The site on this TF-B3 domain-containing protein from Erythranthe guttata poses a mixed chemical problem. Leucines and prolines offer nonpolar surface, but they lie among glutamates, lysines, asparagines and exposed backbone, so an antibody Fv must cover the former while giving the latter suitable polar partners.

Target sequence: MQRAAELLARLEQEYNLPSFVKCMLPSNVSQGFWLHLPKKFCTVNLPNEDTPVVLVDELGREHTTSYLLGRNGLSAGWRAFSMKHKLLKGDLLIFLLTEPCKFKVIHFF

Starting Fv: VH: QVQLQQSGSELVRPGASVKLSCKASGYTRTIAIIHWVKQRPGQGLEWIGTIFSVFDYTYYDEKFKNKATLTVDTSSSTAFMQLSSLTSEDSAVYFCTREENIILLGSRYYYWGQGTLVTVSA VL: QAVVTQESALTTSPGETVTLTCRSSTGADWEGASINWVQEKPDHFFTGLIGDYNTRMPGVPARFSGSLIGHKAALTITGAQTEDESVYFCALLTRMRWVFGGGTKLTVL

Structure prediction before any mutation:
């Protein structure tokens, strides 16, 4: 609890960026590998069309995914990212928009 | 709290360029996100463009792509906007506004500078 | 291109509750959540009030609150004061662009 709050405070200080937090569901990491994104975030921050979105992990490695406007989420490429990072149900990820259609992804828990 | 201090008013001739500044002070975060806004009397507010510090990318409204150039000096916490090929239509008050993001809430709010008056006179 | 619409003028009295509204011409239900509010006092003195429809900025008096009413953003002043006489702008942030409303002149008599 206190440790999580301290870590969040450091992230807030370092990363003044458009962002959202996503808790991993079975549909994200084991049962379909579909990542729904918050609609408000997408409407504000992403193009009004299907487009590639790059995820940059904590080691700086880039992973290309497909953002599908009509489904408001990441499709192709998300499975590879999820499996590469061995994501599990309940994992908490922070997505920070560093450039147009590019996110730094931090595994918070 | 964050305070934005903009440079003083400018009186310039048509065809010239001007460079406006916006200095942040108080508690400031490492990454700055600065939006620039134009206000002409009776015309309301128009967004000009946005710059992100550190990642050094900018984007503009179409009307201003060939008018405005945004830069940032991170060491001095100062954002700049250069306006080129000035005409009377560029006479306005220009504001900088700093976006602050709250990761936990997924929301944001904005601090505003006091504005800089630019007058283009023959 | 979206147009953001506000009441041109409203009149209230000290101690009364007044609500200003802001809507996008596209009418999308979720766009209200991306609207922020700014106050222009005399001498072109701008002060941010509310971010992302309901996030009150630090230092903003508690009498100012933001909400959604249907697909509109609303700014409510509960117990208006004479110093609240100002022009209030809303701004929609969508697809990485800003669109401003025309402003509401609030008179407090």
């Amino acid at each position: 609890m206190q440790r999580a709050a301290e870590l969040l405070a450091r992230l807030e200080q370092e990363y003044n960026l458009p962002s959202f937090v996503k808790c991993m569901l079975p549909s994200n990491v084991s049962q379909g590998f579909w990542l729904h994104l918050p609609k408000k975030f997408c409407t504000v921050n992403l193009p009004n069309e299907d487009t590639p979105v790059v995820l940059v992990d904590e080691l700086g490695r880039e992973h290309t995914t497909s953002y599908l406007l009509g489904r408001n989420g990441l499709s192709a490429g998300w499975r590879a990212f999820s499996m590469k990072h061995k994501l599990l149900k309940g994992d908490l990820l922070i997505f920070l928009l560093t450039e147009p259609c590019k996110f730094k992804v931090i595994h918070f828990f | 709290q964050v305070q934005l201090q903009q440079s003083g008013s400018e009186l310039v001739r048509p065809g010239a360029s001007v460079k406006l500044s916006c200095k942040a002070s108080g508690y400031t975060r490492t990454i700055a996100i600065i939006h620039w806004v134009k206000q002409r009397p009776g015309q309301g507010l128009e967004w000009i463009g946005t710059i992100f510090s550190v990642f050094d990318y900018t984007y503009y409204d179409e009307k201003f792509k060939n008018k405005a150039t945004l830069t940032v000096d991170t060491s001095s916490s100062t954002a700049f906007m250069q306006l080129s090929s000035l005409t009377s239509e560029d006479s306005a008050v220009y504001f900088c506004t700093r976006e602050e993001n709250i990761i936990l809430l997924g929301s944001r709010y904005y601090y505003w500078g006091q504005g800089t008056l630019v007058t283009v006179s023959a | 291109q979206a147009v953001v619409t506000q009441e041109s003028a409203l009149t209230t009295s000290p101690g009364e509750t007044v609500t200003l509204t802001c809507r996008s011409s596209t009418g999308a239900d979720w766009e209200g959540a991306s609207i922020n509010w700014v106050q222009e006092k005399p001498d072109h003195f701008f002060t941010g009030l509310i971010g992302d429809y309901n996030t009150r900025m630090p230092g903003v008096p508690a009498r100012f609150s933001g909400s959604l009413i249907g697909h509109k953003a609303a700014l409510t002043i509960t117990g208006a004061q004479t110093e609240d006489e100002s022009v209030y702008f809303c701004a929609l942030l969508t697809r990485m662009r800003w669109v401003f409303g025309g402003g509401t002149k609030l008179t407090v008599l």

Numbering is sequential along each chain, and residues with no chain label belong to the target. All structures and effects described here come from computation, not from experiment.

## Step 1

Heavy-chain R29P+I33P+Y57R+N101T ranks far worse than the starting design, the first incumbent, and has no reliable pose. Originally, heavy-chain R29 forms a salt bridge with E12, heavy-chain I33 and N101 meet N16, and heavy-chain Y57 lies against E99 and P100. Two new prolines could distort CDR-H1, but no edit is isolated.

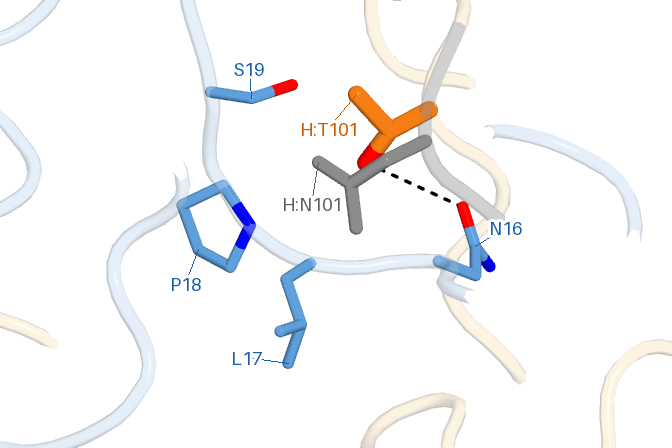
Heavy-chain N101T beside N16, L17, P18 and S19, with the old side chain gray, the new one orange and target residues blue. The close-ups each come from a single predicted structure, whose polar contacts are dashed; the description keeps to bonds found in a majority of the models.

## Step 2

Heavy-chain N101Y alone ranks level with the incumbent and is not kept. This CDR-H3 position retains its backbone hydrogen bond to N16 and its packing on L17 and P18, but exchanges a side-chain bond to N16 for one to the S19 backbone. Heavy-chain Y27 also loses Q13, so gains and losses may cancel.

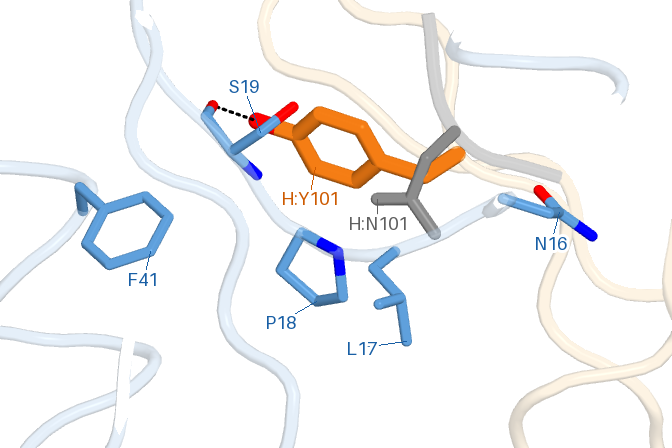
Heavy-chain N101Y with N16, L17, P18, S19 and F41.

## Step 3

Heavy-chain Y27Q+I31W+Y57F+R108Q underperforms in silico. The tryptophan reproduces the isoleucine's contacts with Y15, N16 and L17, and the phenylalanine keeps P100 but not E99. Neither glutamine preserves its predecessor's hydrogen bond, to Q13 and N45 respectively, and the E12 salt bridge disappears. These polar losses together plausibly explain the decline.

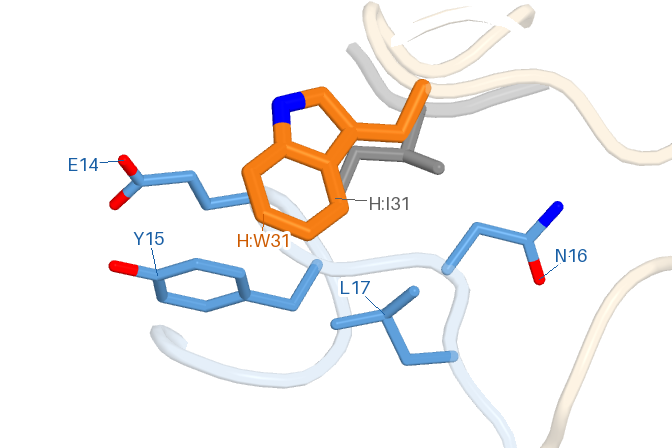
Heavy-chain I31W with E14, Y15, N16 and L17.

## Step 4

Heavy-chain Y27F+I33P+S107D with light-chain D52L comes out far behind in the prediction. The model cannot place this variant with confidence. It lacks the tyrosine hydroxyl available to Q13 and the aspartate that pairs with K40, gains a charge near K40, and repeats a proline from step 1. Their separate effects are unknown.

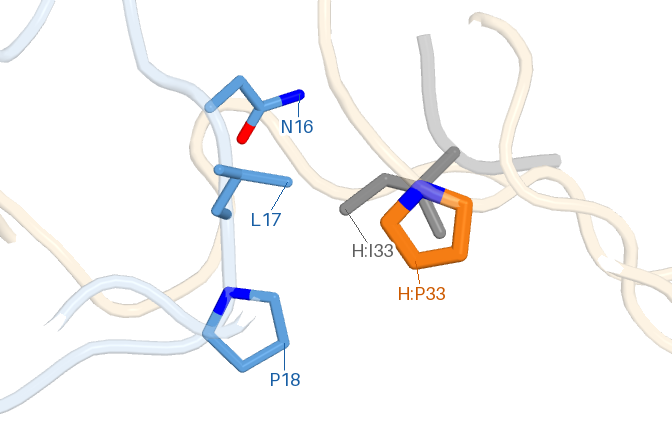
Heavy-chain I33P, overlaid on the earlier pose, with N16, L17 and P18.

## Step 5

With heavy-chain F52D, the design ranks far worse, and its pose is uncertain. The CDR-H2 phenylalanine rests on L17 and P18. Aspartate probably fails because it offers little nonpolar surface and would bury a charge against residues that cannot neutralize it.

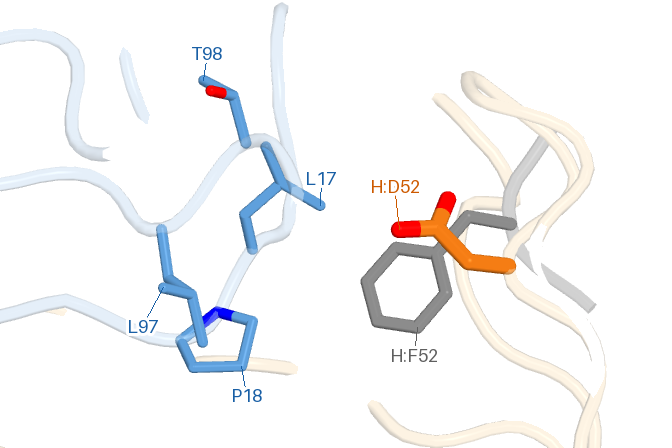
Heavy-chain F52D with L17, P18, L97 and T98.

## Step 6

Heavy-chain E100R underperforms by a wide margin in silico, leaving no dependable complex. The glutamate only grazes N16, so direct contacts do not explain the loss. Reversing its charge may disturb CDR-H3 itself.

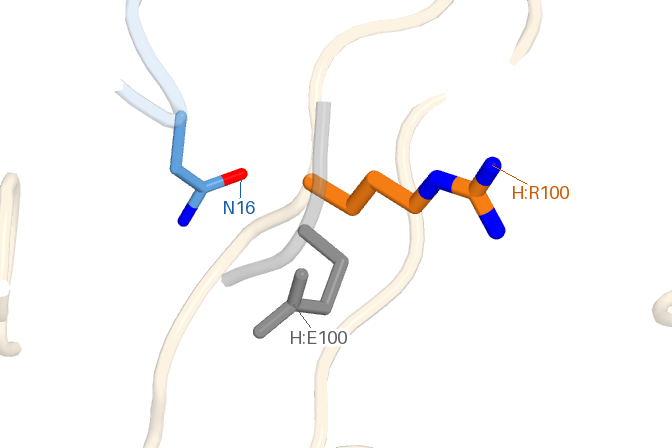
Heavy-chain E100R beside N16.

## Step 7

Heavy-chain R29I+I31V+F52D+R108N also ranks far worse and yields no credible placement. It removes the arginines that bond to E12 and N45 and shortens the side chain covering Y15 and L17. Since heavy-chain F52D is highly damaging alone, the result says little about the other edits.

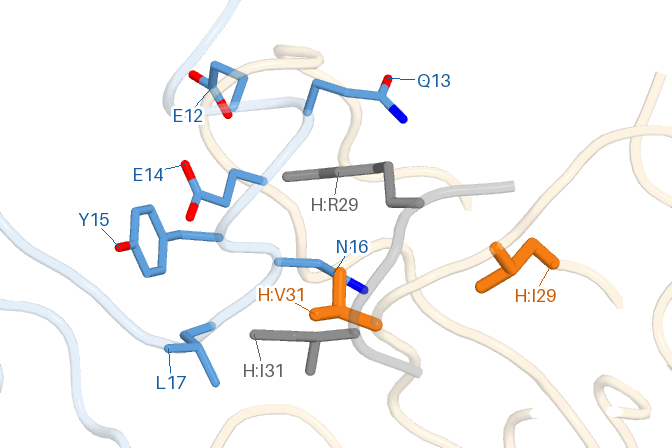
Heavy-chain R29I+I31V, overlaid on the earlier pose, with target residues E12 through L17.

## Step 8

Heavy-chain N101Y with light-chain A33V+S34A+R95H comes out ahead in the prediction and becomes the incumbent. The tyrosine again reaches S19. Light-chain V33 packs against K40 and T43, where alanine scarcely reached K40, while light-chain A34 loosens the contact with V44. Light-chain H95 holds none of the arginine's extensive contacts between C42 and N48 steadily, and light-chain D52 trades its K40 salt bridge for a backbone hydrogen bond.

Because the tyrosine alone is neutral, the light-chain edits probably contribute, though none can be credited individually.

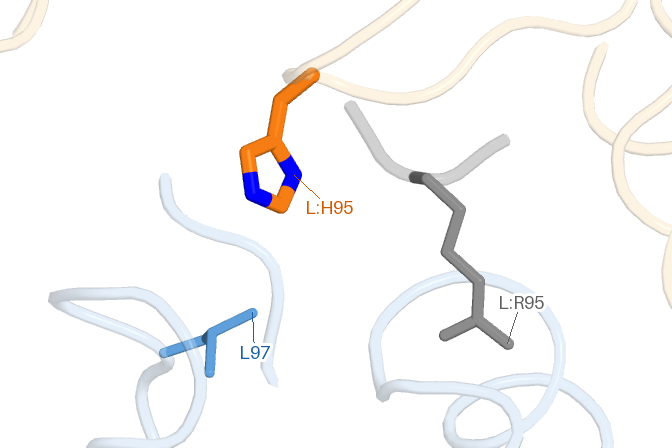
Light-chain R95H, with the old binder overlaid on the new pose and L97 drawn.

## Step 9

Light-chain D52Y ranks far worse than the new incumbent, with no trustworthy pose. The CDR-L2 aspartate sits against K40, where a small acid suits the lysine's charge. Tyrosine is neutral and may be too bulky; the leucine of step 4 likewise lacks the charge.

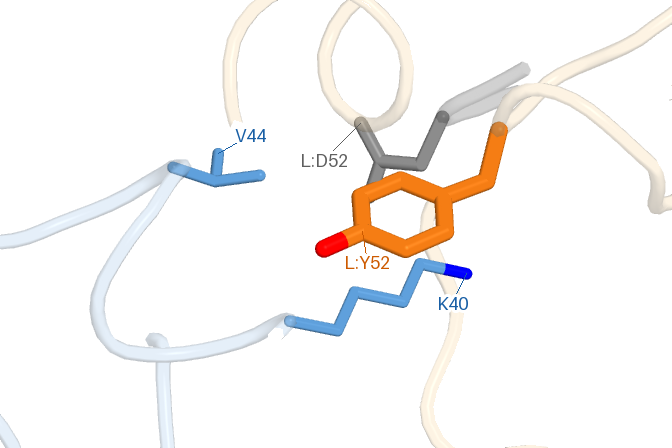
Light-chain D52Y, overlaid on the earlier pose, with K40 and V44.

## Step 10

Heavy-chain Y27I+F52I+Y101D+R108Y falls far behind in the prediction, and its position on the target is unresolved. The edits alter the partners of Q13 and N45, and replace the ring covering L17 and P18 with a carboxylate. That charge is a plausible but unproven cause. Heavy-chain F52 has no stable target contact in this incumbent.

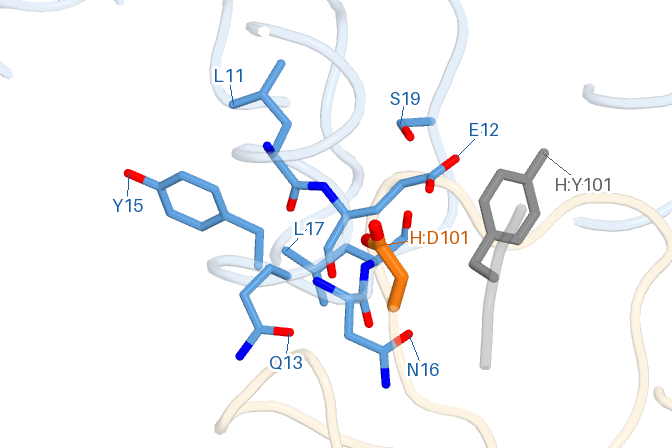
Heavy-chain Y101D, overlaid on the earlier pose, with nearby residues including N16, L17 and S19.

## Step 11

Heavy-chain F55I ranks far worse, and no convincing pose emerges. The phenylalanine only brushes L17 and T98, too little to account for the effect. A branched side chain may suit the CDR-H2 conformation poorly.

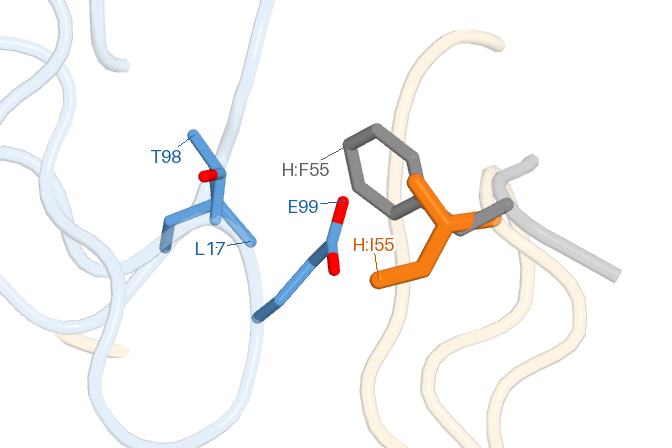
Heavy-chain F55I with L17, T98 and E99.

## Step 12

In silico, heavy-chain R108H underperforms the incumbent. Arginine hydrogen-bonds to N45, whereas the shorter histidine packs against V44 and apparently cannot reach the asparagine. The backbone bond to K40 also passes from light-chain D52 to heavy-chain G106.

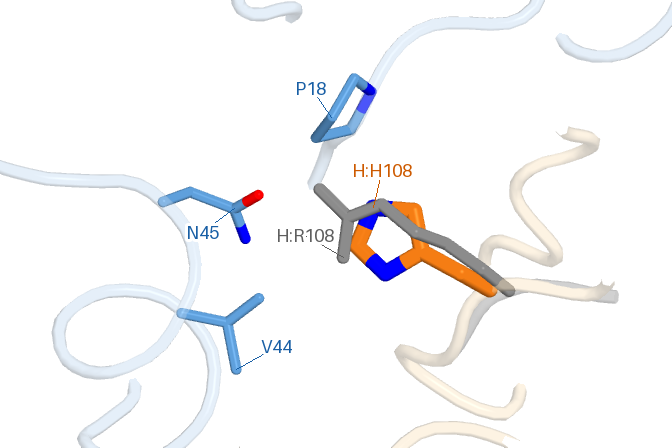
Heavy-chain R108H with P18, V44 and N45.

## Step 13

Light-chain W30L comes out behind in the prediction. The CDR-L1 tryptophan lies against T43, while leucine makes no lasting contact, suggesting that the large ring is needed to span the gap. Heavy-chain contacts also rearrange, with gains at P18, L97 and T98 and losses at Q13.

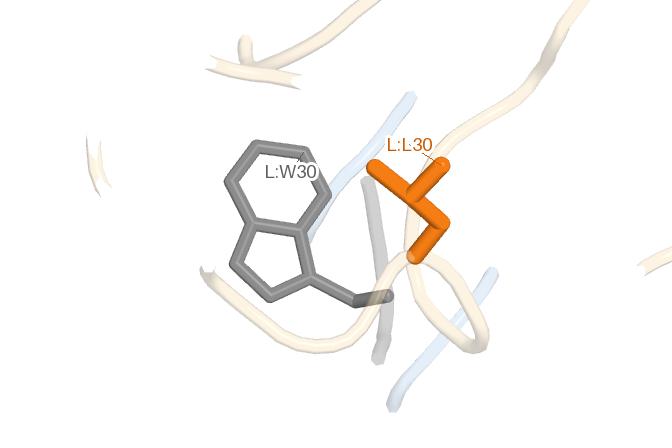
Light-chain W30L, with the old binder overlaid on the new pose and no target residue close enough to draw.

## Step 14

Heavy-chain I103K ranks far worse. The CDR-H3 isoleucine packs on helix residues L8 and E12 and bonds to E12 through its backbone. Lysine loses L8 and that bond, instead touching L11 and E12 and bonding to the Y15 backbone. The pose shifts and Q13 contacts are lost. Despite the nearby glutamate, this spot seems to prefer a nonpolar side chain.

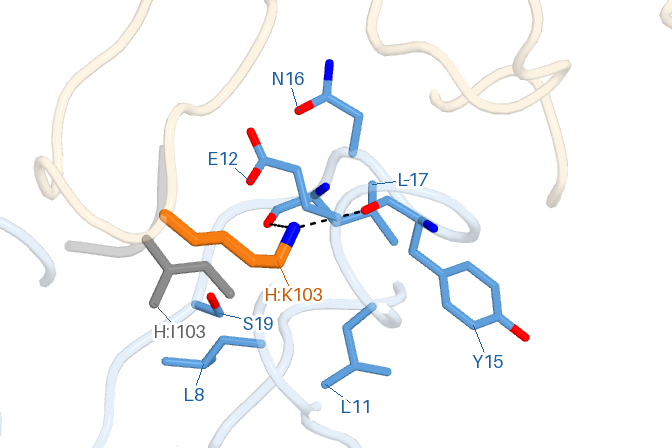
Heavy-chain I103K with nearby residues including L8, L11, E12 and Y15.

## Step 15

Heavy-chain T30D+F52N+Y59F+I103Y underperforms heavily in silico and cannot be docked reliably. Aspartate replaces a threonine that bonds to Q13 and packs on E14, inviting charge repulsion, and tyrosine may crowd the space beside L8. The other two edits change residues with little target contact. No single cause is established.

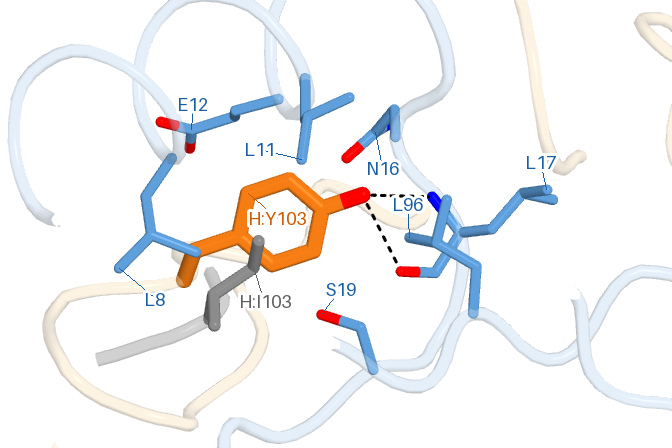
Heavy-chain I103Y with nearby residues including L8, L11, E12 and L96.

## Step 16

Heavy-chain R29F ranks better and is carried forward. Arginine packs on E12, Q13 and N16 and hydrogen-bonds to N16, whereas phenylalanine merely skims Q13. However, heavy-chain T30 now takes up N16, and heavy-chain I31 gains a backbone-to-backbone bond with E14, while heavy-chain Y27 and T28 release Q13. The benefit therefore appears indirect, arising from a reseated CDR-H1.

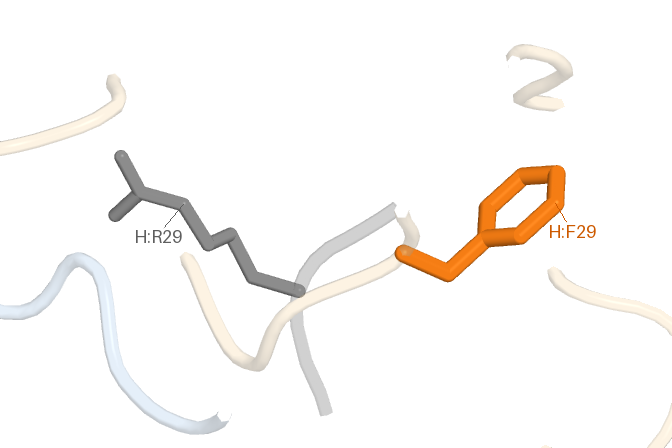
Heavy-chain R29F, with the old binder overlaid on the new pose and no target residue within drawing range.

## Step 17

Heavy-chain R108Y outperforms the incumbent in silico and replaces it. Tyrosine keeps the hydrogen bond to N45 that glutamine and histidine lose, so the contacts alone do not explain the gain. It may supply similar reach with less flexibility and no charge. Its presence in step 10 shows how a combination can mask a potentially useful edit.

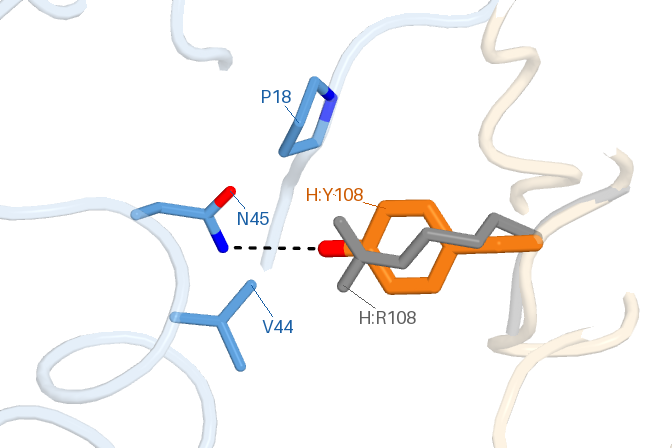
Heavy-chain R108Y with P18, V44 and N45.

## Step 18

Heavy-chain A32S leaves the ranking essentially unchanged, and the incumbent stays. Both small residues lie only at the fringe of N16 and L17, and the added hydroxyl finds no target partner. Light-chain H95 gains a bond to the T43 backbone without evident benefit.

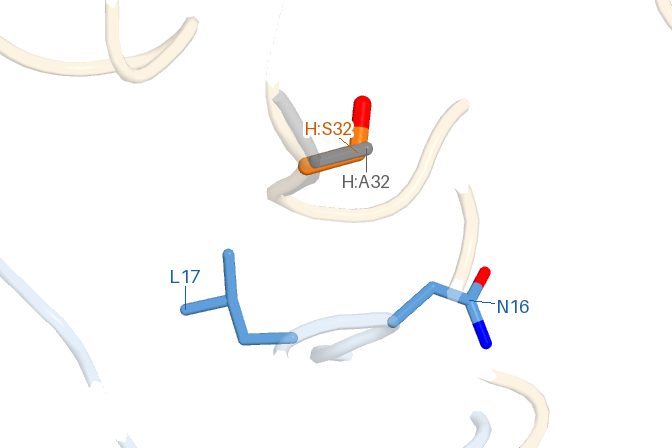
Heavy-chain A32S with N16 and L17.

## The resulting design

The best design is that of step 17, carrying heavy-chain R29F+N101Y+R108Y and light-chain A33V+S34A+R95H. It ranks far better than the start and has a confidently predicted interface.

Final Fv: VH: QVQLQQSGSELVRPGASVKLSCKASGYTFTIAIIHWVKQRPGQGLEWIGTIFSVFDYTYYDEKFKNKATLTVDTSSSTAFMQLSSLTSEDSAVYFCTREEYIILLGSYYYYWGQGTLVTVSA VL: QAVVTQESALTTSPGETVTLTCRSSTGADWEGVAINWVQEKPDHFFTGLIGDYNTRMPGVPARFSGSLIGHKAALTITGAQTEDESVYFCALLTHMRWVFGGGTKLTVL

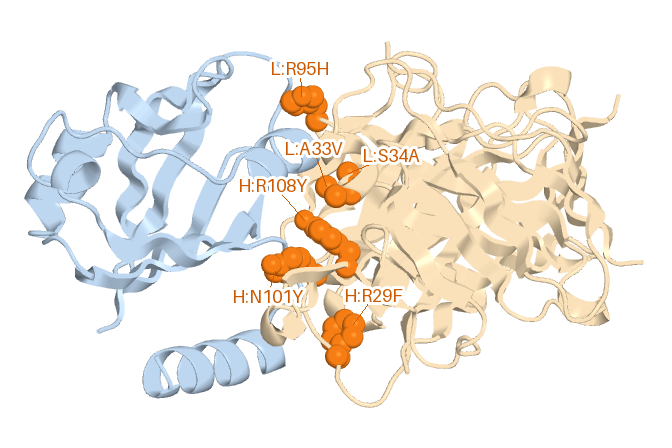
The final complex, with the target pale blue, the binder pale orange and side chains differing from the start as orange spheres.

## What the target wants

The predictions favor backbone hydrogen bonds flanked by nonpolar packing. Heavy-chain T30, I31 and Y101 engage the stretch from E14 to S19, bonding to N16 while the latter two cover L17. Aliphatic heavy-chain I103 and L104 meet the helix at L8 and E12. Aromatic heavy-chain F52, F55 and Y57 cover the patch from L97 to P100, and heavy-chain position 108 does best with a long hydrogen-bonding side chain for N45, preferably tyrosine. Heavy-chain position 29 does better with phenylalanine than arginine, despite making little contact.

Along the helix bearing K40, the favored partners are a small acid at light-chain position 52, a large ring at light-chain 30 and, less certainly, valine at light-chain 33. Light-chain H95 and M96 bond to the backbone at T43 or V44 in the final model, although the histidine's contacts vary between predictions.

The predictions disfavor charge at heavy-chain positions 52 and 103, charge reversal at heavy-chain 100, and loss of the rings at heavy-chain 55 and light-chain 30. Proline in CDR-H1 is suspect, but appears only in combinations.